# Antibody variants against a bacterial YCII-related domain-containing protein

The target, a bacterial YCII-related domain-containing protein: MYILLLTYTAPLEAVDAELEAHKVWVGEHFATGAFVLAGRRVPRSGGFILATGLAREALDRIIAADPFVTAGVAVYDVYEVAPTKAADALKGLLPAD

The starting antibody Fv, numbered sequentially along each chain: VH: QVQLVQSGAEVKKPGSSVKVSCKASGGNANIRSISWVRQAPGQGLEWMGWIFPRASLTNYAQKFQGRVIITADESSNTAYMELNSLKSEDTAVYYCAKRVALRVPSRPGSSVLVLGIWGQGTMVTVSS VL: DIVLTQTPLSLPVSLGDQASISCRSSQSLLNSDGNTNLHWYLQKPGQSPKLLIYKVSNRFSGVPDRFSGSGSGTDFTLKISRVEAEDLGVYFCSQDNKYAIYTFGAGTKLELK

Predicted complex (target, then binder):
């Protein structure tokens, strides 16, 4: 499982102009199950995504295609994590025994 | 791979204007952001400004505010830099450059945007 | 706002020499997240600048390991362990911020004695 931390690297107006394309890209990877949670950082400085079920190389290709990255308005920091505990609604994110 | 190809050299008189083009081609070639940088002969690099075409957003260095106009045509993947009221000190090579996202091995998991793709440069000579 | 001061402005060398180039910033380049956006470019005669080192110490693809970058805060160094003929040219440091605004040093010309 990966935690993707997105940080804006351009004025918010430039980020917002890419937002519709970014949302389409996010929706595509939710549809495949690669993304399982996403949100906006508070205060507004970027976002986050929880990604699962894929190798780092596949994740890197997905990230490289993010309209925010291709437009040069944001970058990702990627943290690999191994979940060990989850609330009942999120138990499906835990690795199998 | 993405390449930035600029228009040819120009010779201009003081008080006139120049418009330099920068076309992205090859690879993932869409123009989403472009920076302009100039270099007078024997001098350092000087950032002039950038454009984010989809936002219709420009930002210019204070030195060029009021004289520089940066535009882009997304349909042709071409950016333009126009410099007005030319003076002899505007004699320089003008570059367009594009930011690329690079992984940061010294901070695993991190990425950075850097001006990694540069046009070949356009010499603009301002003389009487 | 930020001024990058490079020293020396000219660095005469013989092939095989070590070379060291300094870049000093008027303000700390250490961001609150621990990041430092200081980069180095090489410009050969008649060519555009080429990215060499990014984020202080990371070599760009295809850059030989004889190039190394170091530093923190306001003081940064580019070193070449053994200068080769292809390394001759002008070296620039640069920095940028969250608004994509760039500042460059004045350059250091690496040239044969």
């Amino acid at each position: 499982m990966y935690i993707l931390l997105l940080t804006y690297t351009a004025p918010l107006e430039a980020v917002d102009a890419e937002l519709e394309a970014h949302k389409v890209w996010v929706g595509e990877h939710f549809a495949t199950g690669a993304f399982v949670l996403a949100g906006r950082r508070v205060p507004r400085s970027g976002g986050f995504i929880l990604a699962t079920g894929l190798a780092r190389e596949a994740l890197d290709r997905i990230i490289a295609a993010d309209p925010f990255v291709t437009a040069g308005v944001a970058v990702y920091d990627v943290y690999e994590v191994a979940p060990t505990k989850a609330a009942d609604a999120l138990k499906g994110l835990l690795p199998a025994d | 791979q993405v390449q930035l190809v600029q228009s040819g050299a120009e010779v201009k008189k003081p008080g006139s204007s120049v418009k330099v083009s920068c076309k992205a081609s090859g690879g993932n070639a869409n123009i989403r952001s472009i920076s302009w940088v100039r270099q007078a002969p024997g001098q350092g690099l000087e950032w002039m400004g950038w454009i984010f075409p989809r936002a219709s957003l420009t930002n210019y260095a204070q030195k060029f505010q009021g004289r520089v106009i940066i535009t882009a045509d997304e349909s042709s993947n071409t950016a333009y830099m126009e410099l007005n009221s030319l003076k002899s000190e505007d004699t320089a090579v003008y570059y367009c450059a594009k930011r690329v996202a690079l992984r940061v091995p010294s901070r695993p998991g991190s990425s950075v945007l850097v001006l990694g793709i540069w046009g070949q440069g356009t010499m603009v000579t301002v003389s009487s | 706002d930020i001024v990058l001061t490079q020293t020396p402005l000219s660095l005469p060398v013989s092939l095989g020499d070590q070379a060291s180039i300094s870049c000093r910033s008027s303000q700390s380049l250490l961001n609150s997240d621990g990041n430092t956006n200081l980069h180095w470019y090489l410009q050969k005669p008649g060519q555009s600048p080429k990215l060499l080192i990014y984020k202080v110490s990371n070599r760009f693809s295809g850059v030989p390991d004889r190039f190394s970058g170091s530093g923190s805060g306001t003081d940064f160094t580019l070193k070449i362990s053994r200068v080769e003929a292809e390394d001759l040219g002008v070296y620039f440091c640069s920095q940028d911020n969250k608004y994509a605004i760039y500042t460059f040093g004045a350059g250091t010309k690496l040239e044969l004695k």

Every structure and binding effect here is a computed prediction, not a measurement.

## CDR-H2, CDR-H3 and CDR-L3

What happens when heavy-chain A55P + R107G, in CDR-H2 and CDR-H3, are combined with light-chain K98N in CDR-L3?

Prediction: The variant shows a predicted loss, so the starting design remains the parent sequence. Heavy-chain P55 rests on target E13 and A17, which alanine only grazed, while position 107 has no lasting contact before or after. Light-chain N98 lacks the backbone hydrogen bond that K98 made with target A10. The antibody also shifts, and heavy-chain R32 loses its salt bridge to target E18 and its hydrogen bonds to P67 and T70. These losses probably outweigh the added contacts, though no single mutation can be blamed.

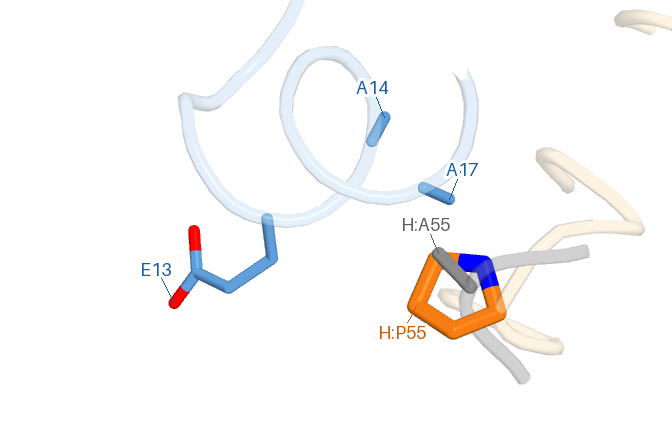
Heavy-chain A55P beside target E13, A14 and A17, with the old side chain in gray, the new one in orange and target residues in blue. Each close-up shows one of several predicted models, with close polar atoms joined by dashes; some don't hold up in repeat predictions, and the text doesn't count them.

How do heavy-chain P105V + R107G, both in CDR-H3, affect binding?

Prediction: The pair brings a predicted gain and enters the parent sequence. Neither position touches the target consistently, before or after. Elsewhere, heavy-chain S111 gains a backbone hydrogen bond to target D77, and heavy-chain L57 loses contact with target A14. Removing a proline and adding a glycine may let the loop settle against the target strand, but direct contacts do not explain the result.

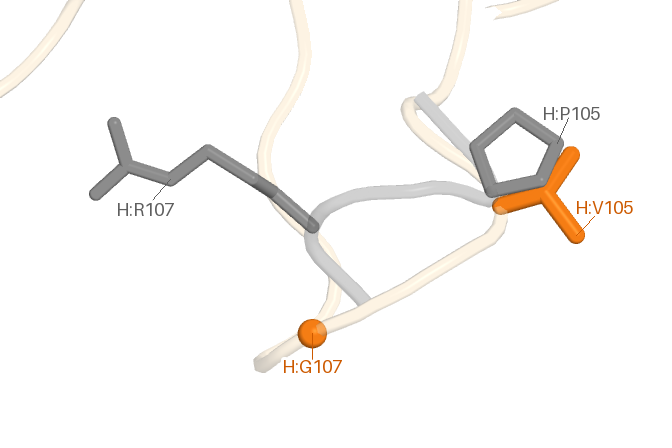
Heavy-chain P105V + R107G, with no target residue near enough to be drawn.

## CDR-H1 and CDR-H2 against the target helices

What does heavy-chain R32G do in CDR-H1?

Prediction: A loss is predicted, and the parent sequence stands. R32 forms a salt bridge with target E18, hydrogen bonds to T70 and the backbone of P67, and lies against T70 and A71. Glycine merely brushes the last two. Arginine's long side chain and branched, charged tip seem well suited to this mix of an acid and hydrogen-bond acceptors, and nothing replaces them here.

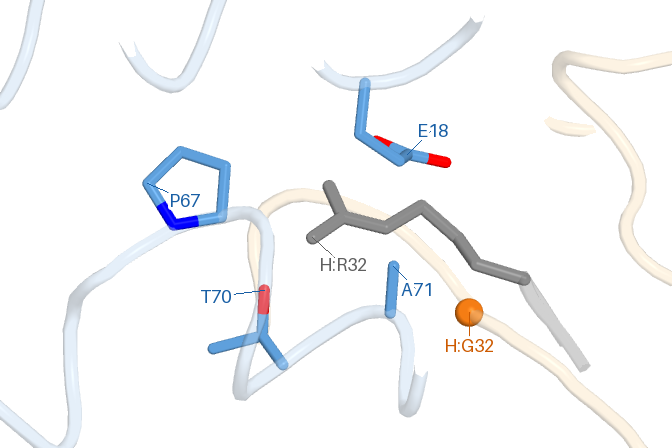
Heavy-chain R32G with target E18, P67, T70 and A71.

How do heavy-chain R32P + S33D fare alongside light-chain Y99F in CDR-L3?

Prediction: Together they give a predicted loss and are dropped. Heavy-chain P32 sits against target A71 and G72 but cannot supply arginine's polar bonds. Heavy-chain D33 lacks serine's hydrogen bond to the target A71 backbone and only skims G72. Light-chain F99 extends tyrosine's packing on target P11 to T9 and A10, but hydrogen bonds to the backbones of target Y76 and A10 disappear. Given the R32G result, the missing arginine is a likely contributor.

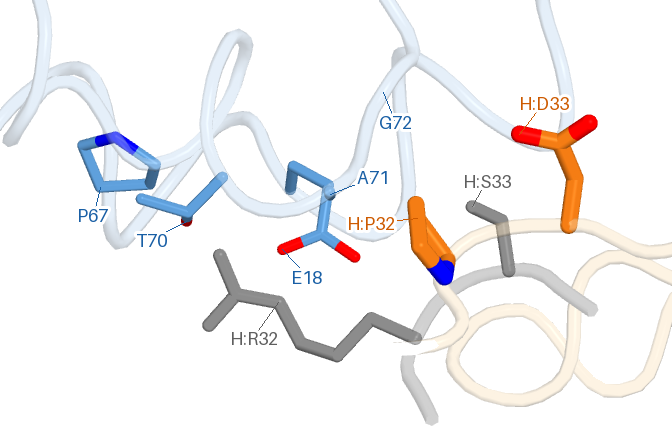
Heavy-chain R32P + S33D near target E18, P67, T70, A71 and G72.

What follows from heavy-chain F52I in CDR-H2 + G109T in CDR-H3?

Prediction: The predicted loss is large, and the parent sequence is kept. F52 covers target A10, A14 and V73, while G109 lies just within reach of target D77. The variant cannot be placed reliably on the target, so its contacts are unknown. Isoleucine may fill the nonpolar patch less well than a flat ring, or threonine may restrict a bend that glycine allows.

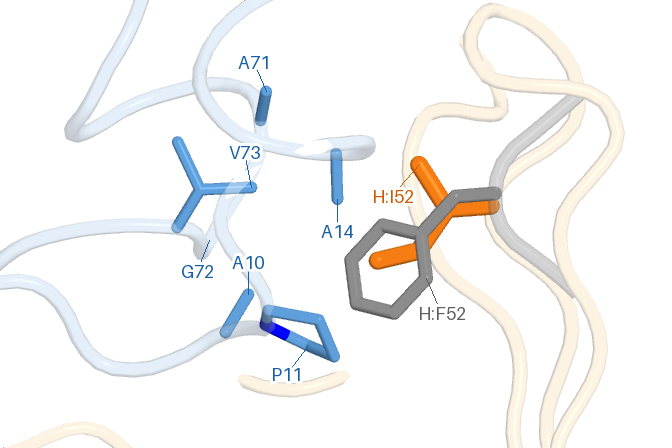
Heavy-chain F52I among target A10, P11, A14, A71, G72 and V73.

What is the effect of heavy-chain S33W in CDR-H1?

Prediction: This mutation is rejected with a predicted loss. Tryptophan trades serine's hydrogen bond to the target A71 backbone for packing on A10, G72 and V73. Heavy-chain F52 leaves target A10 and picks up E18 and A71, and heavy-chain S111 loses its backbone bond to target D77. The bulky ring appears to compete for space that F52 already uses.

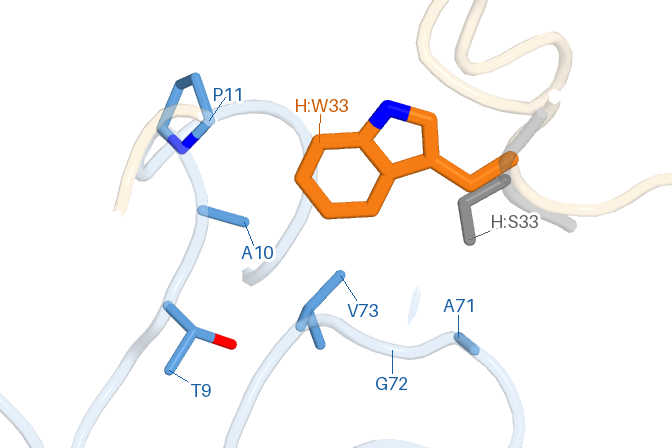
Heavy-chain S33W near target T9, A10, P11, A71, G72 and V73.

## The contacts around target T9 and T70

How does the interface respond to heavy-chain L113N in CDR-H3?

Prediction: The result is a predicted gain, and N113 joins the parent sequence. Leucine packs against target T9, G72, A74 and V75. Asparagine keeps the contact with T9 and G72, gives up the rest and adds a hydrogen bond to T9. Beside a threonine, a polar partner of similar size seems to be worth more than broader hydrophobic contact.

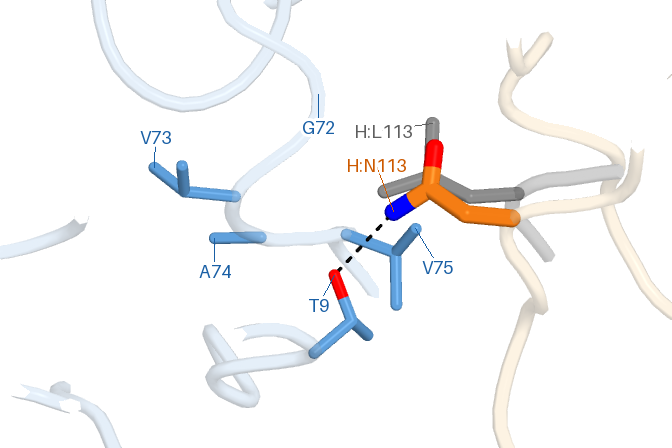
Heavy-chain L113N with target T9, G72, V73, A74 and V75.

What does heavy-chain N30R do in CDR-H1?

Prediction: It produces a predicted loss and is not retained. N30 hydrogen bonds to the backbone of target T70, whereas R30 finds no stable partner. Heavy-chain R32 already occupies the nearby site at target E18, which may leave a second arginine nowhere useful to go.

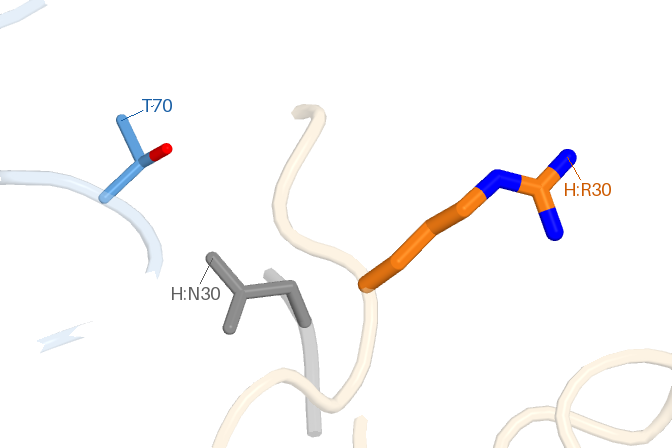
Heavy-chain N30R beside target T70.

What comes of heavy-chain R99H + N113L, both in CDR-H3?

Prediction: A large loss is predicted, leaving the parent sequence unchanged. R99 hydrogen bonds to the backbones of target T9 and G72, and N113 also bonds to T9. The variant yields no trustworthy binding arrangement. Histidine is probably too short to span the same backbone groups, and leucine's side chain cannot hydrogen bond. Since earlier designs dock with L113, suspicion falls mainly on R99H, although it is not tested alone.

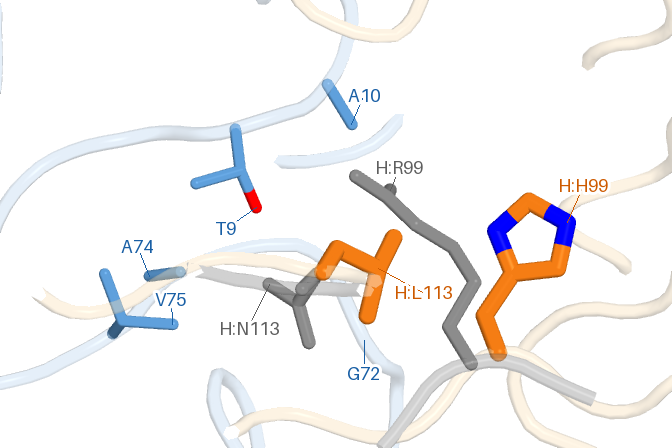
Heavy-chain R99H + N113L, laid onto the earlier design's pose, with target T9, A10, G72, A74 and V75.

How do heavy-chain N30Q in CDR-H1 + N113L in CDR-H3 compare with the parent sequence?

Prediction: They amount to a predicted loss and are set aside. The longer Q30 fails to keep asparagine's bond to the target T70 backbone. L113 packs on target G72, A74 and V75 but gives up the bond to T9. Both changes could contribute, and the second agrees with the earlier preference for asparagine at 113.

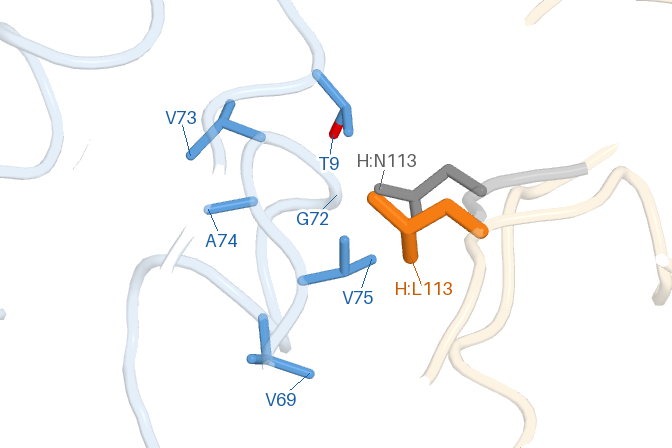
Heavy-chain N113L near target T9, V69, G72, V73, A74 and V75.

## CDR-H1 beside target E18

What does heavy-chain R32G do now that the parent sequence carries N113?

Prediction: It gives a predicted loss here too, and is discarded. The salt bridge to target E18 and the hydrogen bonds to P67 and T70 vanish, leaving glycine in faint contact with T70 and A71. Heavy-chain N30 also loses its bond to the target T70 backbone. Heavy-chain K98 picks up a bond to that backbone, apparently too little to compensate.

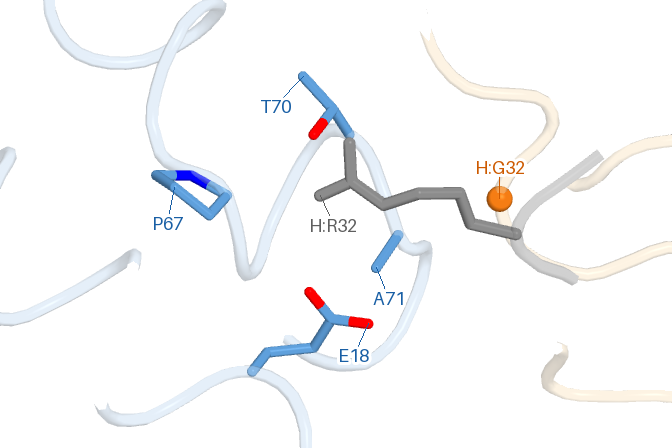
Heavy-chain R32G with target E18, P67, T70 and A71.

What happens with heavy-chain N30R + R32G + S33A, all in CDR-H1?

Prediction: The combination yields a predicted gain and becomes the parent sequence. With G32 hardly touching the target, R30 takes over the former role of R32: the salt bridge to target E18, hydrogen bonds to T70 and the P67 backbone, and packing on A71. A33 forms a backbone-to-backbone bond with target A71, which S33 only grazes in the preceding design. Heavy-chain K98 bonds to the target T70 backbone, and heavy-chain F52 replaces W50 on target P11, while light-chain K98 loses its bond to target A10.

N30R and R32G are each predicted losses alone, which suggests that this site has room for one arginine and that vacating position 32 lets R30 enter. The share due to S33A is not isolated.

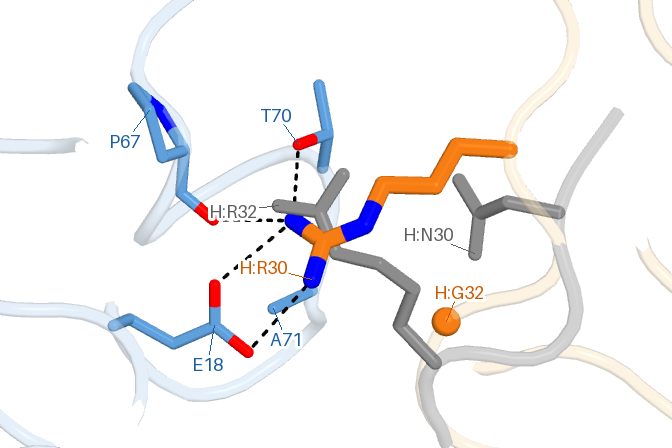
Heavy-chain N30R + R32G around target E18, P67, T70 and A71.

## CDR-H2 and its neighboring loops

What is the outcome of heavy-chain R54G + L57N in CDR-H2, joined by A101G in CDR-H3?

Prediction: The set incurs a large predicted loss and is not carried forward. G54 forfeits arginine's salt bridge to target E18 and most of its contact with A17 and E18. N57 hydrogen bonds to target E13 but abandons leucine's packing on P11 and E13. G101 retains only a trace of alanine's already light contact around target V75. Heavy-chain E74 also comes close to target E18, placing like charges together. Poorer charge pairing and thinner packing plausibly both matter.

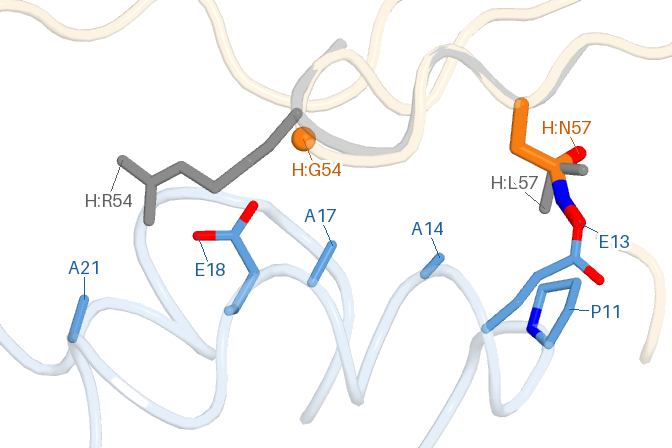
Heavy-chain R54G + L57N beside target P11, E13, A14, A17, E18 and A21.

How does heavy-chain L57Y fare in CDR-H2?

Prediction: Tyrosine brings a predicted loss, so leucine stays. Both side chains lie against target P11 and E13, and heavy-chain W50 even regains contact with target P11. The contacts offer no clear explanation.

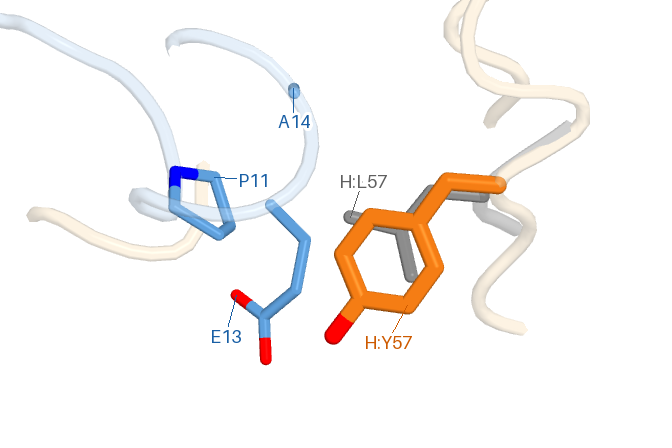
Heavy-chain L57Y next to target P11, E13 and A14.

What do heavy-chain R30K in CDR-H1 + F52H in CDR-H2 do together?

Prediction: They cause a large predicted loss, and the parent sequence holds. R30 links target E18, P67 and T70, while F52 covers target A10, P11, A14 and V73. The variant's placement is too uncertain to assign new contacts. Lysine keeps the charge but lacks arginine's spread of hydrogen-bond donors, and histidine brings polarity to a nonpolar patch. Either could be responsible.

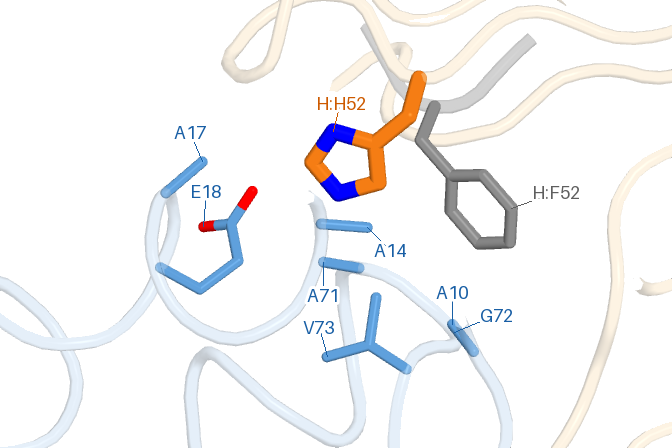
Heavy-chain F52H among target A10, A14, A17, E18, A71, G72 and V73.

## What the predictions favor

The best design carries heavy-chain N30R + R32G + S33A + P105V + R107G + L113N. It has a confidently modelled interface and shows a large predicted gain over the start.

Its sequence: VH: QVQLVQSGAEVKKPGSSVKVSCKASGGNARIGAISWVRQAPGQGLEWMGWIFPRASLTNYAQKFQGRVIITADESSNTAYMELNSLKSEDTAVYYCAKRVALRVVSGPGSSVNVLGIWGQGTMVTVSS VL: DIVLTQTPLSLPVSLGDQASISCRSSQSLLNSDGNTNLHWYLQKPGQSPKLLIYKVSNRFSGVPDRFSGSGSGTDFTLKISRVEAEDLGVYFCSQDNKYAIYTFGAGTKLELK

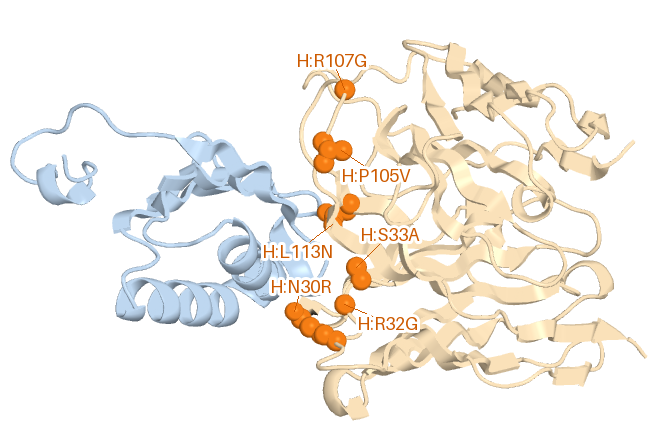
The whole final complex, with the target in pale blue, the antibody in pale orange and side chains that differ from the start as orange spheres.

At target E18, P67 and T70, the predictions favor a single CDR-H1 arginine, best placed at heavy-chain 30 alongside G32 and a small residue at 33. Heavy-chain R54 supplies another positive partner for target E18. The largely nonpolar surface around target A10, P11, A14 and V73 suits heavy-chain F52, flanked by heavy-chain L57 and light-chain Y99. Support for R54 and F52 comes from their contacts and from combined mutations only.

In CDR-H3, the favored contacts are mainly polar. Heavy-chain R99 reaches the backbones of target T9 and G72, N113 bonds to target T9, and S111 bonds to target Y76 and D77. Heavy-chain K98 bonds to the target T70 backbone, and R103 pairs with target D60 despite the nearby positive target R56, though neither is varied. Heavy-chain V105 and G107 are favored as a pair, perhaps through loop shape.

The predictions argue against removing the CDR-H1 arginine without a replacement, adding a second one beside it, putting a large ring at heavy-chain 33 or 57, or trading the hydrogen bond at heavy-chain 113 for hydrophobic contact.